# Mutations in a nanobody against an AlpA family phage regulatory protein

The target was an AlpA family phage regulatory protein from *Janthinobacterium* sp. FT14W.

Target sequence: MENKRMFKQKRHISTQTDYQSDELIFPQNETKKTTMPKHFQELIDAARENPNRGVLRAHPAAKKAGYAISTLWRDVKAGVFVKPIQISVRSVAWIEIEIDAILAAKTLMSRTNQKIDMKQFVELLSAPITHSDID

Starting nanobody, numbered sequentially: QVQLQESGGGSVQAGGSLRLSCVASGSISDNFFLDWYRQAPGKQRELVAGINILDFTNYGDFVKGRFTISRDNAKNTVYLQMDSLKPEDTAVYYCAAHDSDDDDIDDAYWGHGTQVTVSS

Folding the sequences together gives this model.
Amino acid sequence: MENKRMFKQKRHISTQTDYQSDELIFPQNETKKTTMPKHFQELIDAARENPNRGVLRAHPAAKKAGYAISTLWRDVKAGVFVKPIQISVRSVAWIEIEIDAILAAKTLMSRTNQKIDMKQFVELLSAPITHSDID
Amino acid sequence: QVQLQESGGGSVQAGGSLRLSCVASGSISDNFFLDWYRQAPGKQRELVAGINILDFTNYGDFVKGRFTISRDNAKNTVYLQMDSLKPEDTAVYYCAAHDSDDDDIDDAYWGHGTQVTVSS
């Protein structure tokens, strides 16, 4: 019984002319499917793999981010800052490591003069964990 | 200083509907939840529904899908649509505002309440 669980990570390669080689073996497809630059994707991966899931309430979260409270909520609403989780009937809190990842991304953008789609960064950062990583 | 003004209460027959409104004014932080509570005579005040600026919502168990809270952030107004009303929903309904980081209900701001009366 062959292992049919082949990762075709390499299939999503570039270039319209590459089909002949890639359809046979195509490892590059997976690297070409990401729209997030490598260093930013690494920030996402590190945060999602980090087991330290401590939380901060809104005022400490805003302080850590360097935000006024109104800025925190405005950016959450705009999708450029992570949404909080509900920790009780009357309260929400932010996962600290996710705040750290956003700050690292903003640092990288500023220091390298790059721009990324922060809505996409936040979406990838806070995406649900699926069973695909288990299988 | 936060001021809360409820409106929309009144009398209705069982099975009917009412829509309550609460306008908040003053120094409202974006970190506030706006809630509806109710209190029937001789009973403790109980949560009906709450909503924050991101539309995170919660409901008291007795609501069972009959009530819907919503918010107009531009007007600092929350609404409570109450459908399929029952006589046991008869109460004074209060609007409340509280800082999400402050777990002490005694620190909430309260409106004066609006009477809802549901006849059999």

No binding was measured; every structure and effect described here was computed.

## Phenylalanine 33 to isoleucine, phenylalanine 56 to tyrosine, aspartate 99 to histidine

In the starting binder, Phe56 packed against target Pro84, while Phe33 grazed target Arg90 and Val92, and Asp99 grazed target His59. Checked in silico, this step looked like a downgrade. No reliable pose emerged to show which mutation was responsible.

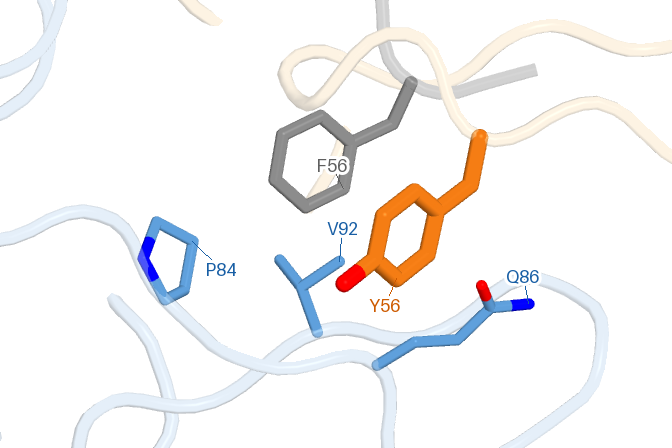
Phenylalanine 56 to tyrosine, with the old side chain gray, the new one orange, and target Pro84, Gln86 and Val92 blue. Only one of the repeated predictions is pictured each time, with dashes for its possible hydrogen bonds; some don't hold up in repeat predictions, and the text doesn't count them.

## Leucine 34 to methionine, isoleucine 53 to asparagine, histidine 98 to arginine

Binder Leu34 had no steady contact, Ile53 lay against target Trp73, and His98 packed on and hydrogen-bonded to target Arg90. Predicted binding rose sharply, making this the best design so far.

Met34 likewise made no steady contact. Asn53 kept the packing and added a hydrogen bond from its backbone to target Lys77. Arg98 packed on target Arg90 and bonded to its backbone, despite their like charges. Binder Asn31 and Asp99 gained hydrogen bonds to target His59, while Asn58 and Asp101 each lost one. The new bonds may have outweighed the repulsion, although no mutation was isolated.

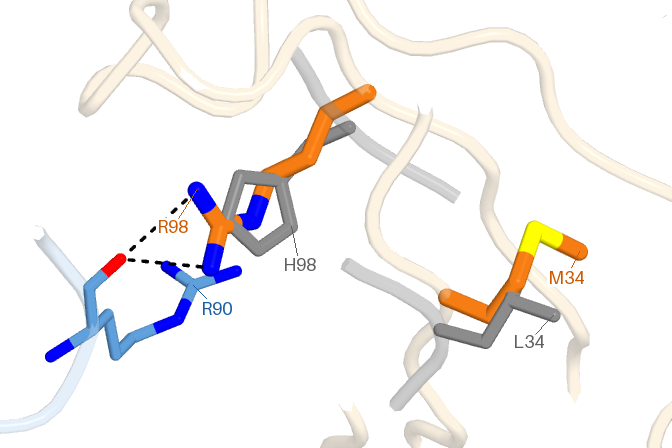
Histidine 98 to arginine and leucine 34 to methionine, with target Arg90.

## Aspartate 30 to tyrosine, arginine 98 to tryptophan, aspartate 103 to glutamate

Binder Asp30 touched target Ser70, Arg98 held target Arg90, and Asp103 formed a salt bridge with target Arg57 and a hydrogen bond with target Ser91. Under these mutations, predicted affinity fell steeply, and the pose was uncertain. Glutamate kept the charge, but its extra length, or either new ring, may have fitted poorly.

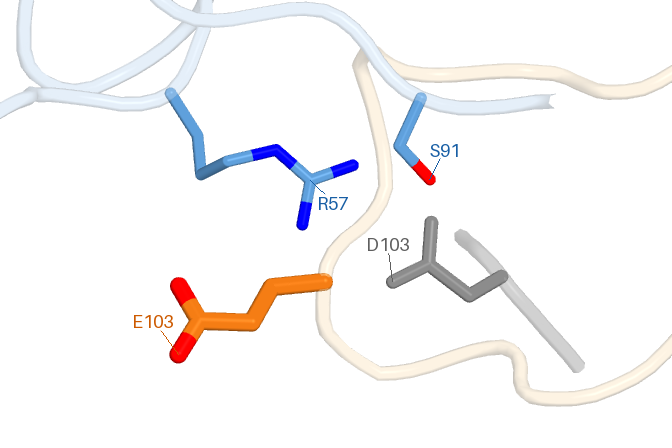
Aspartate 103 to glutamate, laid onto the earlier pose, with target Arg57 and Ser91.

## Aspartate 30 to valine, leucine 54 to arginine

Binder Asp30 rested on target Ser70, and Leu54 covered target Trp73, Val76, Lys77 and Pro84. The computed effect on affinity was strongly detrimental, with no dependable pose. A long, positive side chain plausibly clashed with this largely nonpolar patch and its lysine.

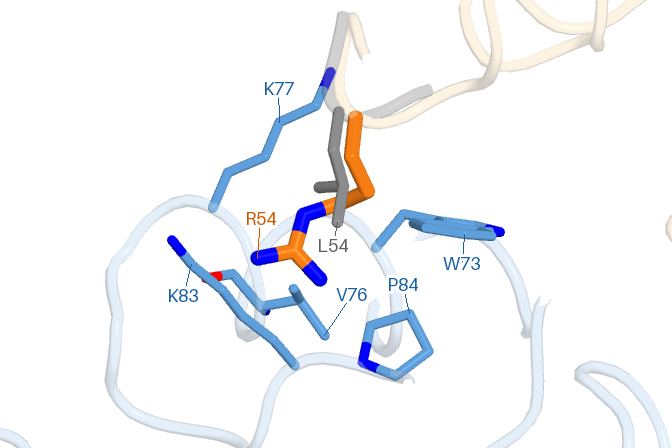
Leucine 54 to arginine, laid onto the earlier pose, with target Trp73, Val76, Lys77, Lys83 and Pro84.

## Asparagine 58 to valine, arginine 98 to aspartate

Binder Asn58 packed against target Val89, and Arg98 against target Arg90. The mutations rendered the binder much less potent in the model, and its placement was unresolved. Aspartate offered a complementary charge but was perhaps too short to reproduce arginine's packing and backbone bond.

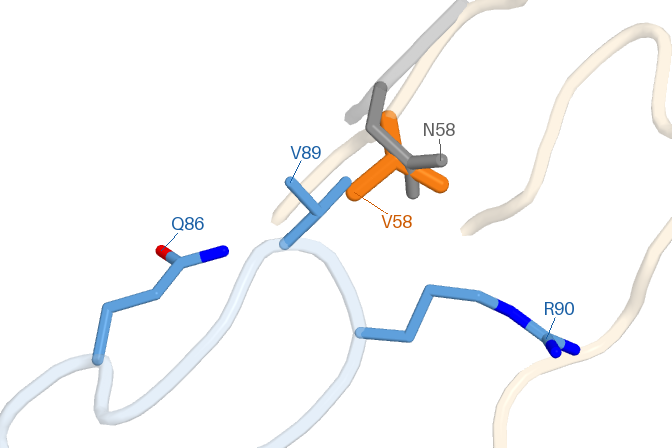
Asparagine 58 to valine, laid onto the earlier pose, with target Gln86, Val89 and Arg90.

## Asparagine 53 to isoleucine, aspartate 101 to glutamine

Binder Asn53 contacted target Trp73 and Lys77. Asp101 nestled against target Arg57, Ala58 and His59, salt-bridging the first and hydrogen-bonding to the backbone of the other two. In silico, the pair looked like a major downgrade and gave no trustworthy pose. Small carboxylates accept backbone hydrogen bonds well, and the longer, neutral glutamine probably could not substitute. The return of Ile53 may also have contributed.

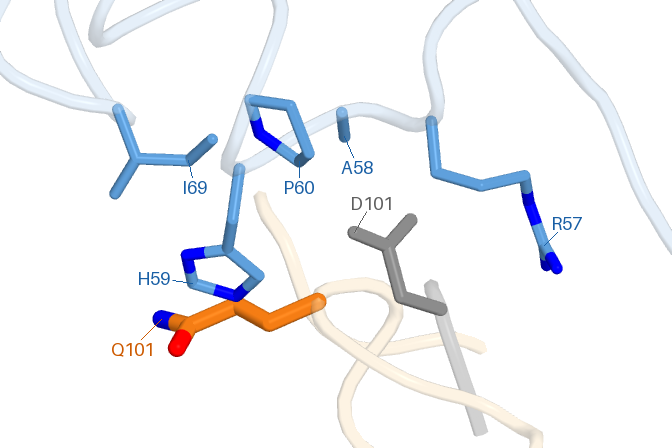
Aspartate 101 to glutamine, laid onto the earlier pose, with target Arg57 to Pro60 and Ile69.

## Asparagine 58 to serine, arginine 98 to histidine

Binder Asn58 and Arg98 lay against target Val89 and Arg90, respectively. Modelled binding went down. Ser58 hydrogen-bonded to the backbone of target Val89, and His98 resumed its original contacts with target Arg90 but lacked arginine's bond to the backbone. This suggested that Arg98 had supplied part of the earlier gain.

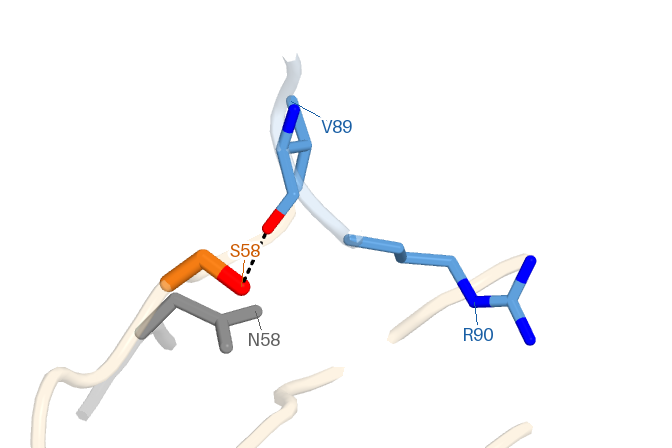
Asparagine 58 to serine, with target Val89 and Arg90.

## Asparagine 31 to phenylalanine, leucine 54 to isoleucine, aspartate 101 to methionine

Binder Asn31 hydrogen-bonded to target His59 and Trp73 and touched target Ile69. Leu54 covered the target's Trp73 patch, and Asp101 gripped target Arg57 to His59. Under these mutations, computed affinity dropped heavily, with no credible pose. Phenylalanine and methionine could not supply the original side-chain hydrogen bonds, a likely cause.

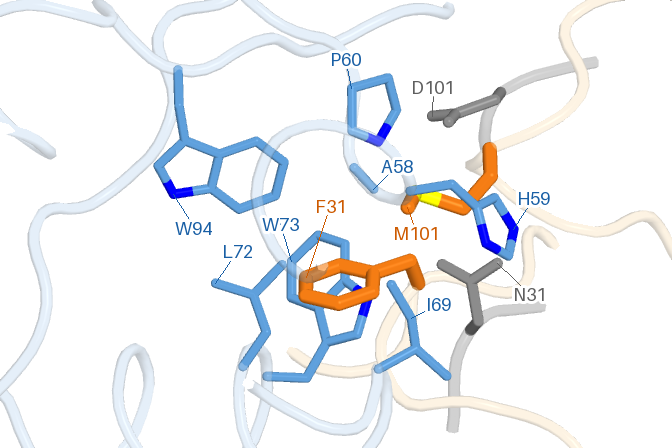
Aspartate 101 to methionine and asparagine 31 to phenylalanine, laid onto the earlier pose, with target residues including Ala58, His59, Ile69 and Trp73.

## Phenylalanine 33 to asparagine, aspartate 101 to tyrosine

Binder Phe33 packed against target Trp73 and Val92, while Asp101 engaged target Arg57 to His59. The predicted effect on affinity was severely detrimental, and the model settled on no clear pose. A bulky ring probably fitted badly where the carboxylate had met the target backbone.

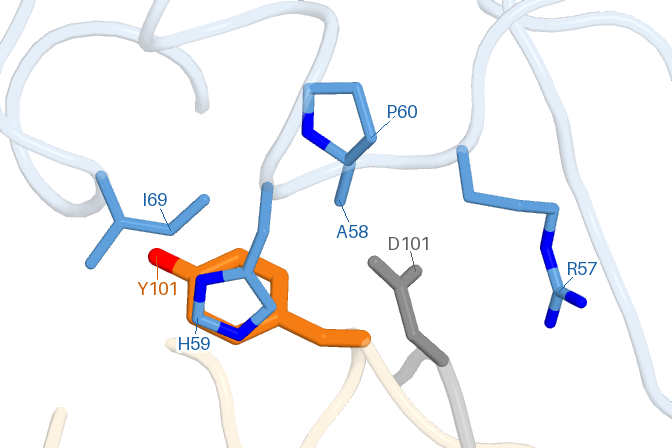
Aspartate 101 to tyrosine, laid onto the earlier pose, with target Arg57 to Pro60 and Ile69.

## Aspartate 30 to proline, aspartate 35 to glycine, arginine 98 to lysine

Binder Asp30 touched target Ser70, and Asp35 formed a salt bridge with target Arg90, which Arg98 also contacted. The mutations rendered the binder far less potent by prediction, with its pose in doubt. Removing the acid may have left two positive charges uncompensated, and proline may have distorted CDR1.

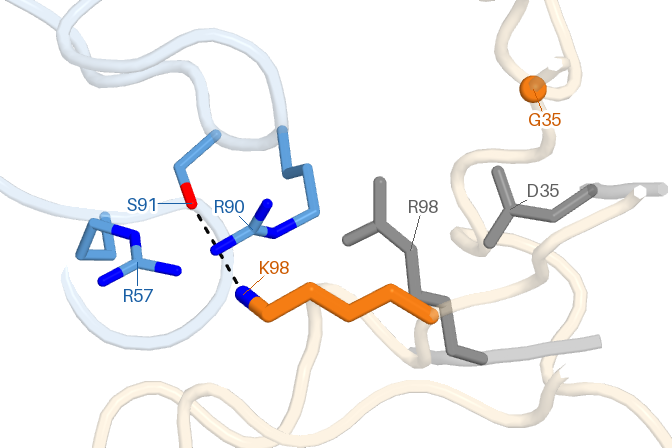
Arginine 98 to lysine and aspartate 35 to glycine, with target Arg57, Arg90 and Ser91.

## Phenylalanine 33 to leucine, aspartate 101 to glycine

Binder Phe33 lay on target Trp73 and Val92, and Asp101 bonded to target Arg57 to His59. Checked computationally, this looked like a large downgrade, without a reliable pose. Glycine added no bulk, so the missing carboxylate best explained the losses shared by all replacements of Asp101, although none was made alone.

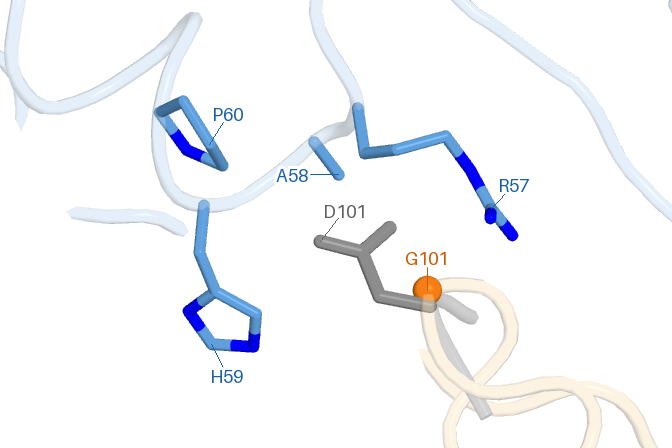
Aspartate 101 to glycine, laid onto the earlier pose, with target Arg57 to Pro60.

## Asparagine 53 to glycine, leucine 54 to glycine, phenylalanine 56 to isoleucine

Binder Asn53 and Leu54 shared the patch around target Trp73 and Lys77, whereas Phe56 only brushed target Gln86. Predicted binding declined. Ile56 packed against target Lys83 and Pro84, and binder Asp55 gained a salt bridge to target Lys77, but the glycines hardly reached the target. Lost packing and a more flexible CDR2 probably outweighed the gains.

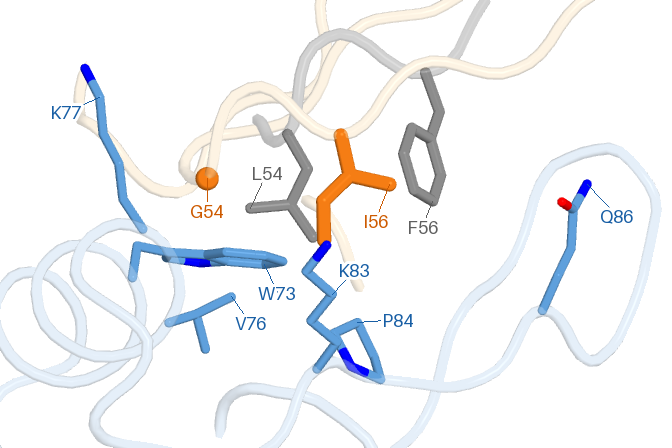
Leucine 54 to glycine and phenylalanine 56 to isoleucine, with target Trp73, Val76, Lys77, Lys83, Pro84 and Gln86.

## Leucine 54 to alanine, phenylalanine 56 to isoleucine

Binder Leu54 spanned target Trp73, Val76, Lys77 and Pro84, while Phe56 skimmed target Gln86. Under these mutations, predicted affinity went up, and the variant became the best design so far.

Ala54 retained target Trp73 and Lys77, while Ile56 took over target Val76 and Pro84 and added Lys83. Binder Asn52 gained packing on target Trp73 and Leu47 on target Val89, although Asn53 and Asn58 lost theirs and the Asp35 salt bridge disappeared. Alanine apparently made room for isoleucine while preserving packing that the glycines had lacked.

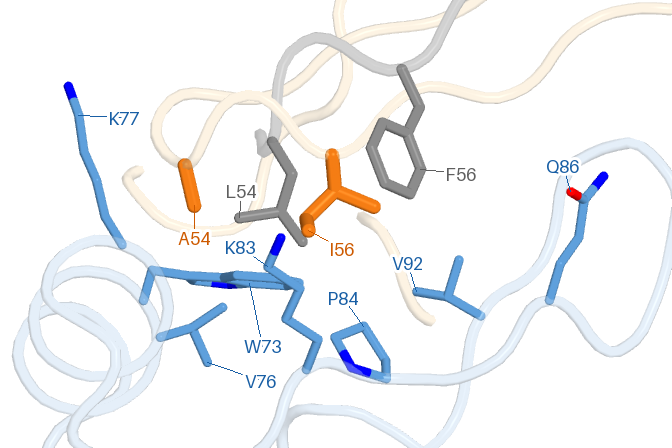
Leucine 54 to alanine and phenylalanine 56 to isoleucine, with target residues including Trp73, Val76, Lys77, Lys83 and Pro84.

## Asparagine 31 to aspartate, asparagine 58 to tyrosine

Binder Asn31 bridged target His59 and Trp73, while Asn58 lay loosely near target Val89 and its neighbors. The modelled effect on affinity was detrimental. Asp31 kept the hydrogen bond to target His59 but lost that to Trp73. Tyr58 packed on target Arg90 as Arg98 ceased to, suggesting that the ring displaced a useful contact.

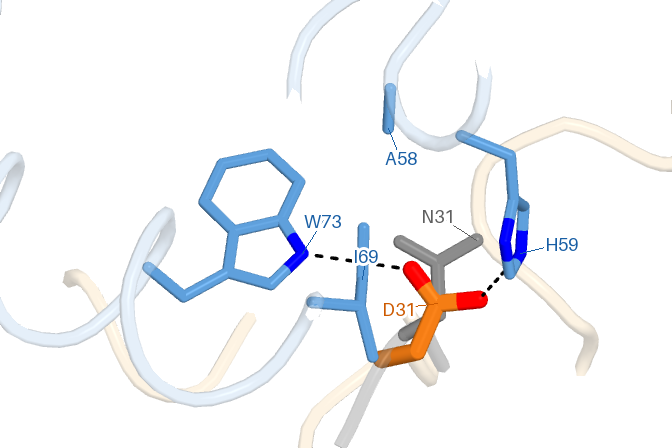
Asparagine 31 to aspartate, with target Ala58, His59, Ile69 and Trp73.

## Asparagine 31 to aspartate, asparagine 52 to threonine

Binder Asn31 contacted target His59, Ile69 and Trp73, and Asn52 packed against target Trp73. The pair rendered the binder less potent in the prediction. Both new residues preserved these contacts, which therefore did not explain the decline. Partly burying a new charge at position 31 was one possible cost.

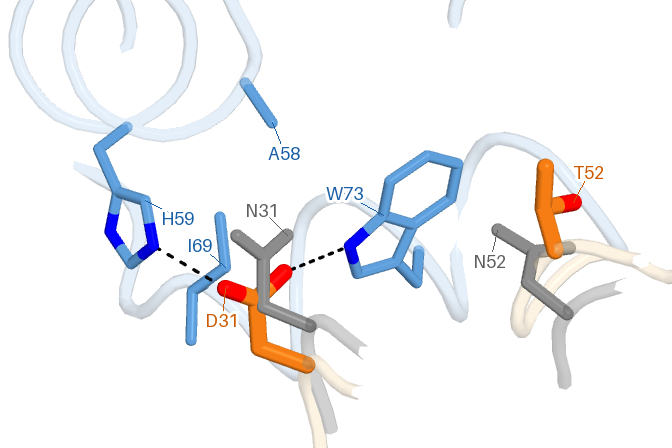
Asparagine 31 to aspartate and asparagine 52 to threonine, with target Ala58, His59, Ile69 and Trp73.

## Phenylalanine 33 to isoleucine, asparagine 53 to proline

Binder Phe33 packed against target Val92, while Asn53 now only grazed target Trp73 and Lys77. In silico, this step looked like a wash, and it was not carried forward. Ile33 made no steady contact and Ile56 lost target Pro84, but Pro53 packed on target Trp73 and Ala54 on target Val76. Gains and losses may have cancelled.

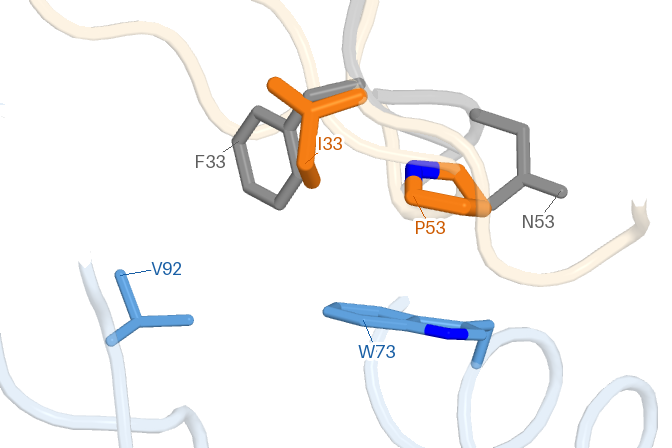
Asparagine 53 to proline and phenylalanine 33 to isoleucine, with target Trp73 and Val92.

## Phenylalanine 33 to histidine, isoleucine 105 to valine

Binder Phe33 rested on target Val92, and Ile105 on target Arg90. Computed binding decreased. Neither replacement held a steady contact. Because losing the Phe33 contact had been tolerated in the preceding step, the shorter Val105 or the polarity of His33 seemed the likelier cause.

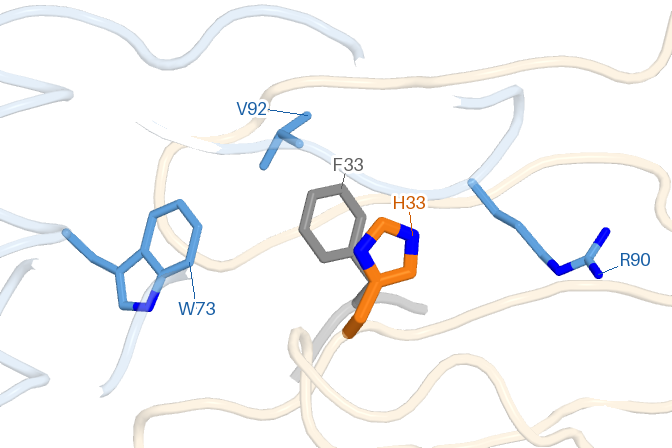
Phenylalanine 33 to histidine, with target Trp73, Arg90 and Val92.

## Asparagine 31 to aspartate, phenylalanine 32 to tyrosine, asparagine 52 to threonine

Binder Asn31 bonded to target His59 and Trp73, Asn52 lay against target Trp73, and Phe32 had no steady contact. Under these mutations, predicted affinity fell markedly. Thr52 kept its packing, but Asp31 lost the bond to target Trp73. The same variant without Tyr32 had suffered less, implicating the tyrosine. As it did not steadily touch the target, it perhaps acted by reshaping CDR1.

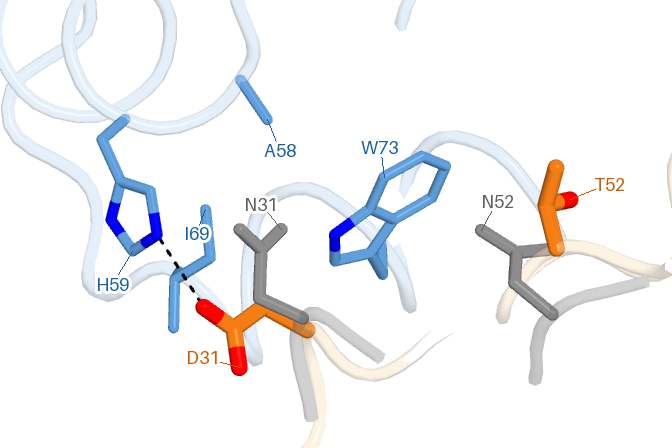
Asparagine 31 to aspartate and asparagine 52 to threonine, with target Ala58, His59, Ile69 and Trp73.

## The resulting design

The best design overall combined leucine 34 to methionine, isoleucine 53 to asparagine, leucine 54 to alanine, phenylalanine 56 to isoleucine and histidine 98 to arginine. It was predicted to bind far better than the starting nanobody, with a confidently modelled interface.

Final sequence: QVQLQESGGGSVQAGGSLRLSCVASGSISDNFFMDWYRQAPGKQRELVAGINNADITNYGDFVKGRFTISRDNAKNTVYLQMDSLKPEDTAVYYCAARDSDDDDIDDAYWGHGTQVTVSS

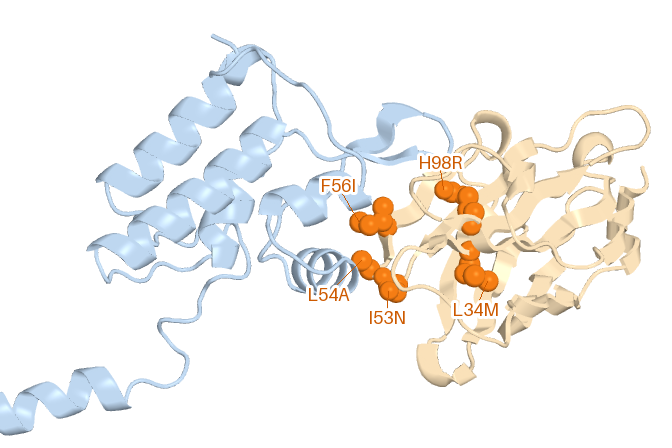
The final complex, with the target pale blue, the binder pale orange and the mutated side chains as orange spheres.

## What the predictions favored

At target Arg57 to His59, the predictions favored short acidic side chains: binder Asp101 against the backbone and Asp103 paired with the arginine. Neutral Asn31 was preferred between target His59 and Trp73. Around target Arg90, they favored the long binder Arg98, with Ile105 and Leu47 packing alongside. The target surface from Trp73 to Pro84 suited compact nonpolar residues, namely binder Ala54 paired with Ile56.

Although most mutations were tested only in combination, the predictions argued against replacing binder Asp101 or Arg98, adding charge at position 31 or 54, placing glycines at both 53 and 54, or introducing tyrosine at 32.